# Fitting a minibinder to a bacterial methyltransferase domain

Our target is a bacterial methyltransferase domain protein. The site we care about spans a helix and neighbouring strands, with hydrophobic side chains on both and several polar residues nearby.

The target sequence is: MRGKKVLGLASGGGQQMPIFTALGAECTVLDYSDRQIEQERMVAQREGYLITLLQEDMSKPLPFANDTFDMIFHPVSNCYIEEVKPLWKECYRVLKKGGVLLSGLDIGINYLFDEEEKTLINTLPFNPLNNEEHLRQMQKSNGGIQFSHTLEEQINGQLEAGFTLLSLYDDTNGYGNLHEHNVASYIATRSIK

We start from this 63-residue minibinder: MTREQRDQMQSMKDILRLLDDPDLLENEDFVRAAMALFKAMGLEFDDLDEVRDFLREMRDSKN

Modelled complex:
Amino acid sequence: MRGKKVLGLASGGGQQMPIFTALGAECTVLDYSDRQIEQERMVAQREGYLITLLQEDMSKPLPFANDTFDMIFHPVSNCYIEEVKPLWKECYRVLKKGGVLLSGLDIGINYLFDEEEKTLINTLPFNPLNNEEHLRQMQKSNGGIQFSHTLEEQINGQLEAGFTLLSLYDDTNGYGNLHEHNVASYIATRSIK
Amino acid sequence: MTREQRDQMQSMKDILRLLDDPDLLENEDFVRAAMALFKAMGLEFDDLDEVRDFLREMRDSKN
Repeated sequence: MRGKKVLGLASGGGQQMPIFTALGAECTVLDYSDRQIEQERMVAQREGYLITLLQEDMSKPLPFANDTFDMIFHPVSNCYIEEVKPLWKECYRVLKKGGVLLSGLDIGINYLFDEEEKTLINTLPFNPLNNEEHLRQMQKSNGGIQFSHTLEEQINGQLEAGFTLLSLYDDTNGYGNLHEHNVASYIATRSIK
Repeated sequence: MTREQRDQMQSMKDILRLLDDPDLLENEDFVRAAMALFKAMGLEFDDLDEVRDFLREMRDSKN
């Protein structure tokens, strides 16, 4: 990683990018939340590493030139944007040829169920902007507005942007009824430009 | 464990499994950075070998 340019996409808060700085990467963080950006700044000062911080909305064109980064680290955050396919195209654009996209992805299964994960209460897609019941559920929670995304959107969307998928693994929630039935709700992908 | 802590642990697992670096756990800078992140979560270790063992278990297990 030494000397590589790494974008932390929706990775504010100082939770992941310290790893890449310790590996010798030149890191940039892009996050919508001013609180997450400030937390990243505080962690960078505490741990003594340099990082470039940008407060921007990843649902809009990314503020970078073509072929800028060697790697993008994209932790689970696509549930906060309505459309993911434009994001994959922008990730492809800002990566160098041979650049790697590491993504953590929700695949929508958790949005089907009640809080106990026992009863199907929704039909997908989960979209509070187009469904009053989904909006009521979001208003009762302390989370922000969230959207479900399919495997086609999350995986095939990367292929349509031009990526080659190199590897993938899945995981359960780690607790709860879906976990006890070994139902995967999460995937992580490694893709190359 | 809080949601934030679980997300951080999942991100660490993603790095361990997807960075495609067979020598990652032997990289002292990586292990020290991971130790610092775990300490911020309230997890403390006696030495780097304990951190490596914890990371190895995380990489090799399902949730």

Nothing here comes from an assay: every structure and every effect on binding is a model's prediction.

The binder's first helix supplies most of the contacts. Its Ile15 sits against target Ile19, Phe20 and Phe73, while its Asp14, Leu18 and Leu19 meet the strands. Its second helix lies along the target from Gln15 to Leu23. Each trial mutates the running best, which at first is this starting design.

## Trial 1: R6H + M35R

As a variant of the running best, R6H + M35R is predicted to be a stronger binder. In the first helix, His6 keeps the arginine's contact with target Tyr175 and adds a hydrogen bond to the backbone of target Asn173. Position 35, in the second helix, has no steady contact before or after. Elsewhere, binder Gln10 gains a hydrogen bond to target Tyr169, while the binder's tail loses bonds to target Asp170 and Thr172. We cannot divide the credit, and both mutations carry forward.

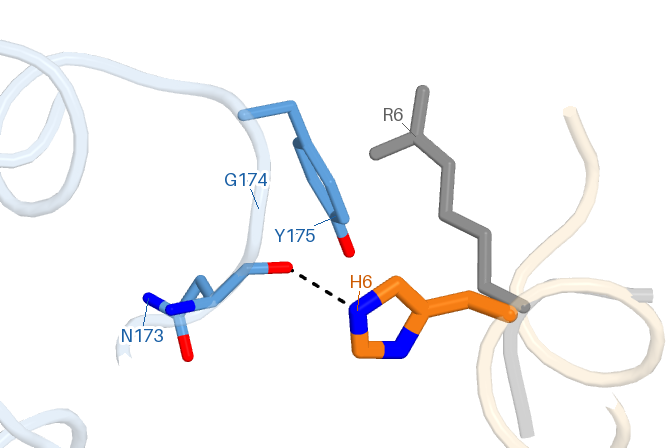
R6H beside target Asn173, Gly174 and Tyr175, with the old side chain gray, the new one orange and target residues blue. Dashes in these pictures mark polar contacts in a single prediction; the text follows the consensus of the predictions, so the two can differ.

## Trial 2: A33V

The predicted effect of A33V on binding, judged against the running best, is a reduction. Ala33, in the second helix, rests on target Ile19. Valine also reaches target Pro18 and Ala22, but binder Leu37 loses its own contact with Pro18. Perhaps the branched side chain crowds closely spaced helices. We keep alanine.

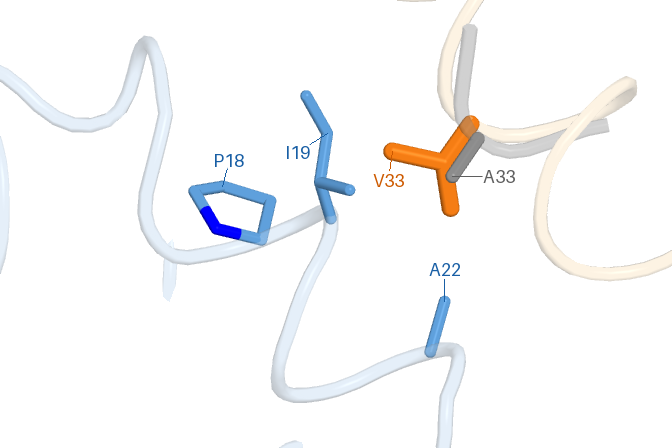
A33V with target Pro18, Ile19 and Ala22.

## Trial 3: E4D + L19P

Versus the running best, E4D + L19P is predicted to bind far worse. In the first helix, Glu4 only grazes target Gln15, whereas Leu19 lies against target Met71 and hydrogen-bonds through its backbone to target Arg190. The variant cannot be placed reliably, so we have no new contacts to read. Proline could distort the helix, although neither mutation is tested alone. Both are dropped.

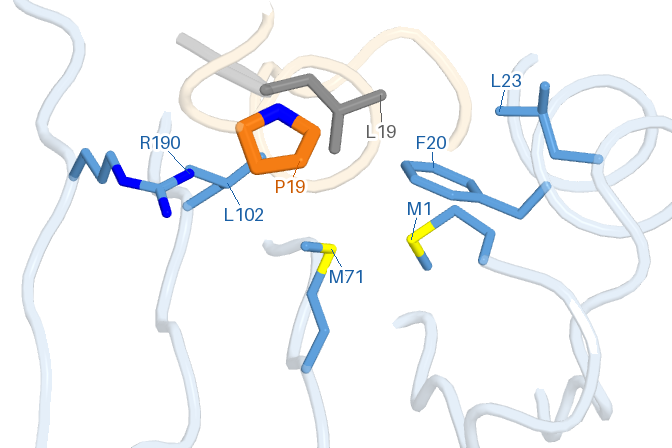
L19P, laid onto the earlier design's pose, near target Phe20, Met71 and Arg190.

## Trial 4: D14M

If the binder acquires D14M, the complex is expected to be more stable. Asp14, in the first helix, hydrogen-bonds to target Tyr169 and Tyr186. Methionine gives up those side-chain bonds, keeps the backbone bond to Tyr169, and reaches target Phe73, Leu102, Ser103 and Gly104. Binder Leu18 also gains contact with Leu102, though binder Gln10 loses hydrogen bonds.

The likely lesson is that this patch of the strands suits a flexible hydrophobic chain better than a carboxylate, which is costly to pull out of water. Met14 joins the running best.

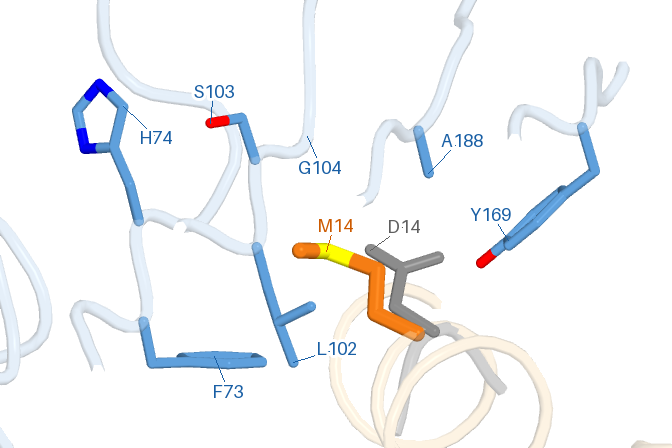
D14M among target Phe73, Leu102, Ser103, Gly104 and Tyr169.

## Trial 5: M14R + L18K

The M14R + L18K variant is modelled as a far weaker binder than the running best. Met14 occupies the patch we just saw, and Leu18, a helical turn along, touches target Leu102, Tyr169, Ala188, Thr189 and Arg190. No trustworthy arrangement emerges for the variant, plausibly because it would have to bury positive charges against a largely nonpolar surface. We keep neither mutation.

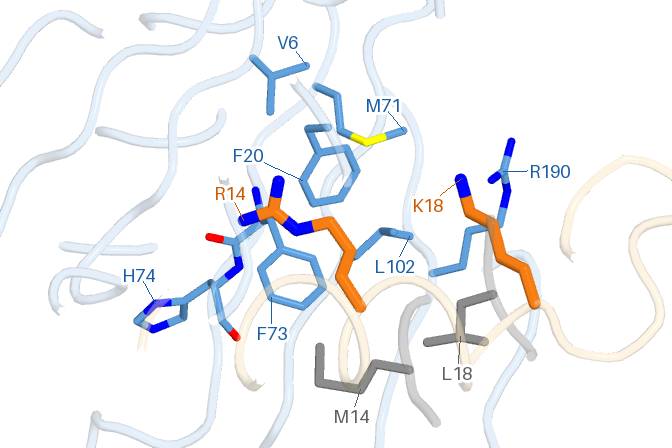
M14R + L18K, laid onto the earlier design's pose, near target Phe20, Met71, Phe73 and Leu102.

## Trial 6: M14R + L24F

Judged against the running best, the computed effect of M14R + L24F is a large reduction in binding. Leu24, in the loop after the first helix, normally touches target Leu23. Again the binder's placement is uncertain. Charge at position 14 is a suspect shared with the previous trial, but the bulkier loop residue could also matter. The running best stands.

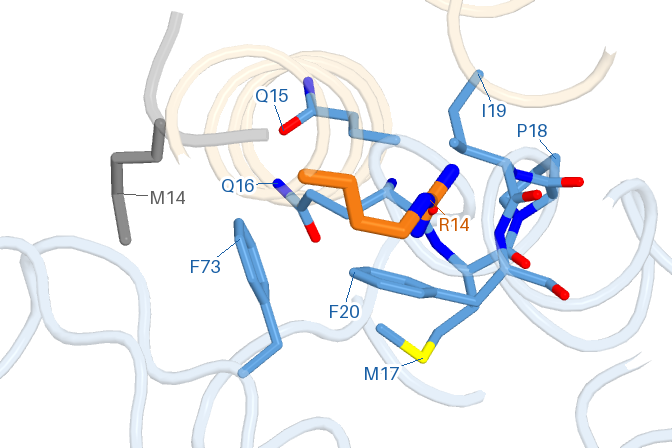
M14R, laid onto the earlier design's pose, with target Gln16, Ile19, Phe20 and Phe73.

## Trial 7: I15F + F30A

Compared with the running best, I15F + F30A is predicted to bind worse. Phe15 retains the isoleucine's contacts with target Ile19, Phe20 and Phe73 and adds Gln16, while binder Ser11 loses its hold on Gln16 and Phe73. In the second helix, Ala30 touches target Leu23 where Phe30 touched Ile19. The pair may crowd one spot and underfill another, and we leave it behind.

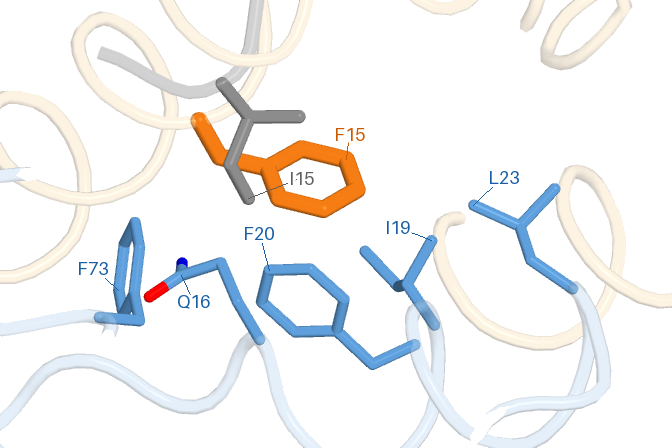
I15F with target Gln16, Ile19, Phe20 and Phe73.

## Trial 8: H6R + S11D + M14N

With H6R + S11D + M14N, the modelled complex is less stable. All three sit in the first helix. Arg6 hydrogen-bonds to target Tyr186 in place of the histidine's bond to Asn173. Position 11 leaves target Gln16 and Phe73 for Pro75 and Val76, and Asn14 touches only target Ala188. Losing the methionine's hydrophobic contacts is a plausible cost, and new polar bonds from binder Met1 and Arg3 do not rescue the combination. Nothing carries forward.

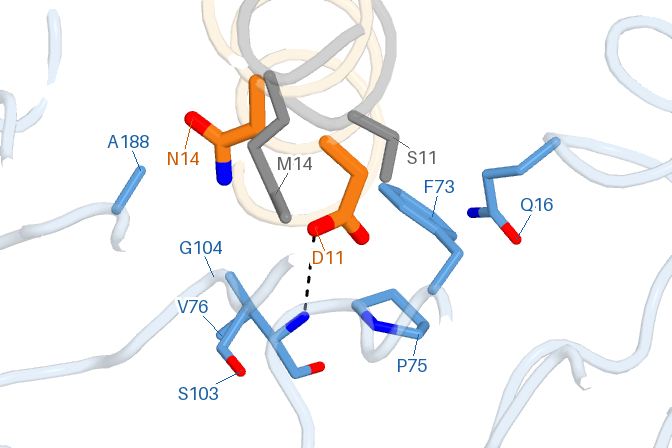
S11D + M14N with target Gln16, Phe73, Pro75, Val76 and Ala188.

## Trial 9: Q10V

As a variant of the running best, Q10V is predicted to be about equally effective at binding. This first-helix position trades contact with target Val76 for Tyr186, while binder Met14 loses touch with target Leu102. The changes may offset each other, or the position may simply be tolerant. Gln10 stays in the running best.

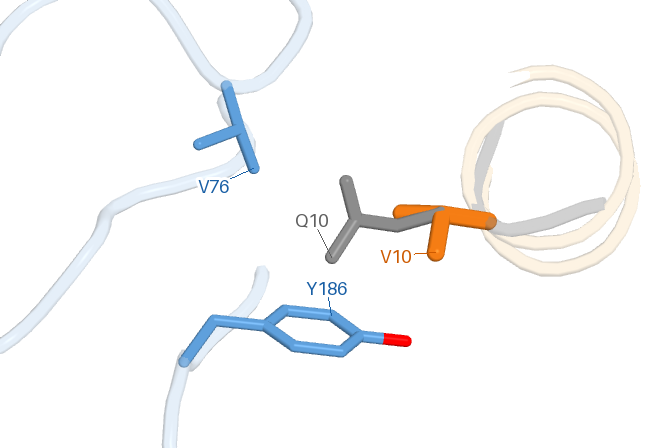
Q10V with target Val76 and Tyr186.

## Trial 10: Q8L + S11F

The predicted effect of Q8L + S11F is a large reduction in binding relative to the running best. In the first helix, Gln8 hydrogen-bonds to the backbone of target Gln15, and Ser11 to target Gln16. Both bonds disappear and the binder shifts: Leu8 only brushes target Leu102, and Phe11 leans on target Gln16 and Ile19. Binder Ile15 and Leu18 lose target Phe73 and Leu102, respectively. The ring may be too large for the original fit, though we cannot separate the mutations. We discard both.

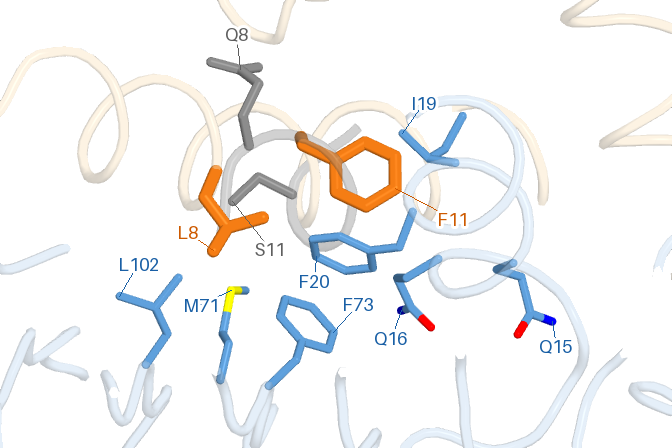
Q8L + S11F, with the old binder laid onto the new pose, near target Gln15, Gln16, Ile19 and Leu102.

## Trial 11: L18E

Versus the running best, L18E is expected to bind far worse. Glutamate forms a salt bridge with target Arg190 and touches target Met71, Val100 and Leu102, but it loses the leucine's contacts with Tyr169, Ala188 and Thr189 and the backbone bond to Arg190. Notice that a salt bridge apparently cannot pay for putting a charge among hydrophobic neighbours. Leu18 stays.

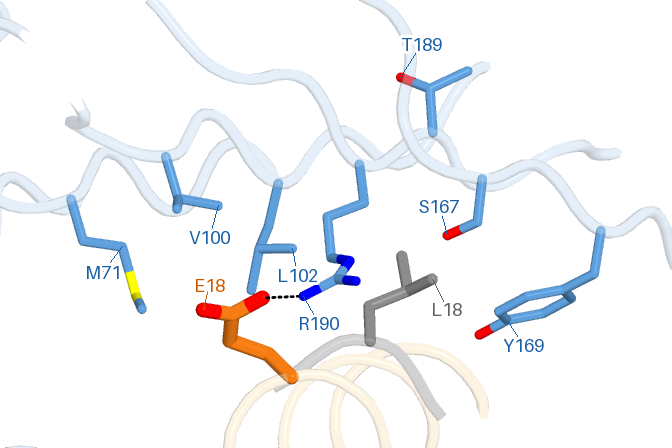
L18E among target Met71, Val100, Leu102, Tyr169 and Arg190.

## Trial 12: N27M

If the binder acquires N27M, the complex is predicted to be less stable. Loop residue Asn27 hardly reaches target Leu23. Methionine settles against it, and binder Phe30 gains contact there too. These added contacts do not explain the result. We retain asparagine.

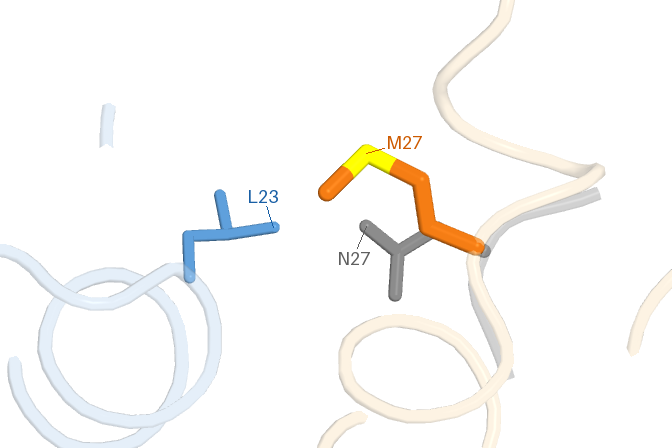
N27M beside target Leu23.

## Trial 13: F30Y

The F30Y variant is computed to be a weaker binder than the running best. Either ring rests on target Ile19, and the added hydroxyl finds no steady hydrogen bond to the target. Binder Met14 loses target Leu102, but that also happens in the neutral Q10V trial, so the cause remains unclear. Phenylalanine stays.

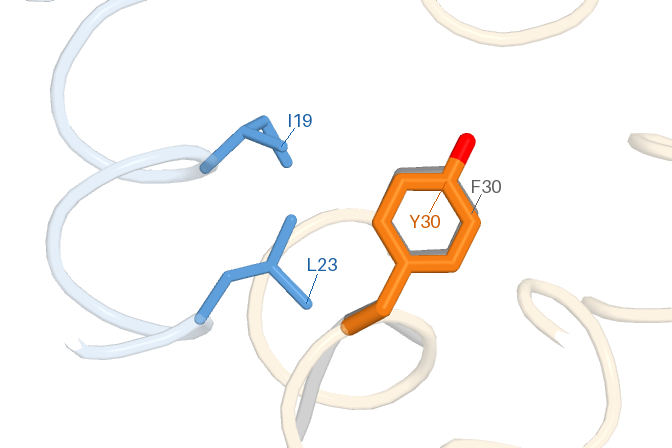
F30Y with target Ile19 and Leu23.

## Trial 14: M14R

Judged against the running best, the modelled effect of M14R is a large reduction in binding. Methionine's fit against target Phe73, Leu102, Ser103 and Gly104 gives way to a complex with no dependable geometry. Here arginine is isolated, so it alone suffices for a loss like those in trials 5 and 6. Presumably this patch cannot accommodate a long, charged side chain. We keep Met14.

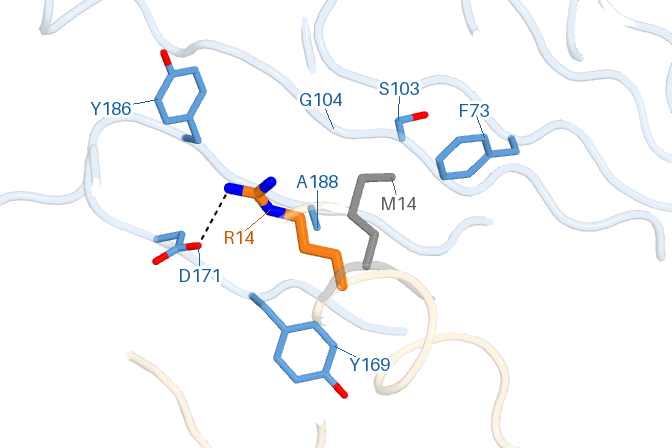
M14R with target Phe73, Ser103, Gly104, Tyr169 and Tyr186.

## Trial 15: D7E + K13Y + L19E

Compared with the running best, D7E + K13Y + L19E is predicted to bind far worse. Along the first helix, Asp7 skims target Gln15, Lys13 forms a salt bridge with target Asp171, and Leu19 meets target Met71. The variant's position on the target is unresolved. Removing the salt bridge and bringing a charge near Met71 could each contribute. None of the three is kept.

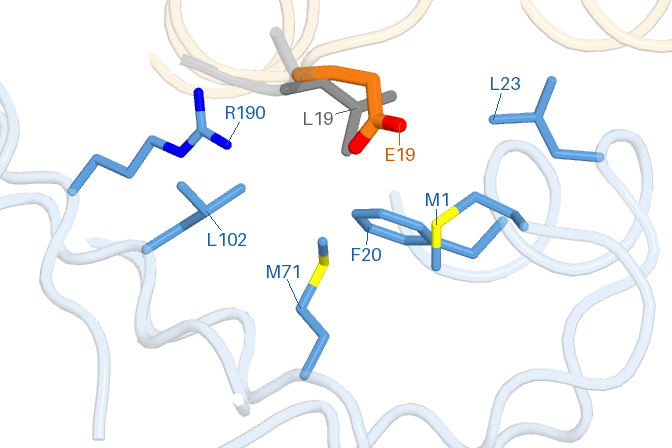
L19E, laid onto the earlier design's pose, near target Phe20, Leu23, Met71 and Arg190.

## Trial 16: Q10R + S11N + L37Q

With Q10R + S11N + L37Q, the complex is expected to be more stable. Arg10 lies against target Tyr186, where glutamine touched Val76. Asn11 keeps the serine's contacts with target Gln16 and Phe73, without the hydrogen bond. In the second helix, Gln37 retains target Gln15 and Ile19 but loses Pro18.

Elsewhere, binder His6 and Phe30 pick up target Gly174 and Leu23, respectively, and the backbone of binder Asn63 bonds to target Asn182. The gain may come from small adjustments across the interface, and no single mutation can claim it. All three carry forward.

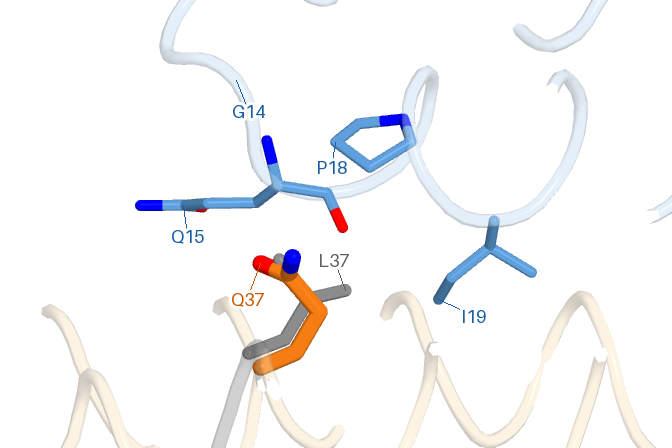
L37Q with target Gly14, Gln15, Pro18 and Ile19.

## What this target wants

The best design overall carries R6H + Q10R + S11N + D14M + M35R + L37Q. It is predicted to bind far better than the start, with a confidently modelled interface.

Its sequence is: MTREQHDQMRNMKMILRLLDDPDLLENEDFVRAARAQFKAMGLEFDDLDEVRDFLREMRDSKN

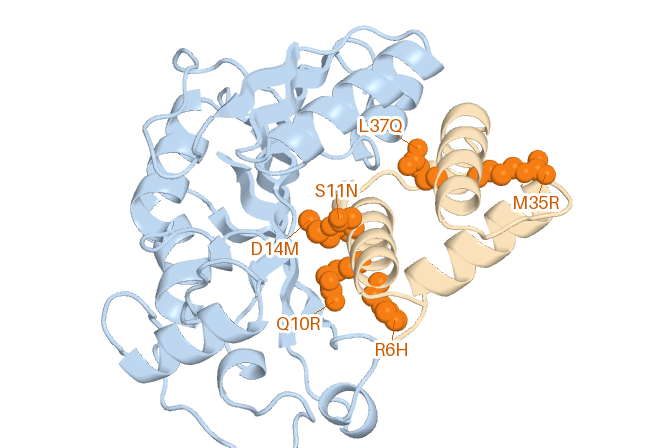
The final complex, with the target pale blue, the binder pale orange and side chains that differ from the start as orange spheres.

The predictions favor a hydrophobic face on the binder's first helix. Met14 reaches toward target Phe73 and Leu102, Ile15 meets target Ile19 and Phe20, Leu18 lies by target Tyr169 and Ala188, and Leu19 covers target Met71. The evidence is clearest for methionine at 14 and leucine at 18, where we have single mutations.

Around that face, the favored design keeps polar side chains: Gln8 by target Gln15, a compact Asn11 by target Gln16, and Lys13 paired with target Asp171, though these positions are varied only in combinations. Binder position 10 appears tolerant. Facing the target's helix, the predictions prefer asparagine at 27, phenylalanine at 30 and a small alanine at 33.

They argue against charge at binder positions 14 and 18 and, less directly, against proline or glutamate at 19 and aromatic bulk at 11 or 15. Above all, they favor preserving the hydrophobic fit over gaining an extra contact or salt bridge at its expense.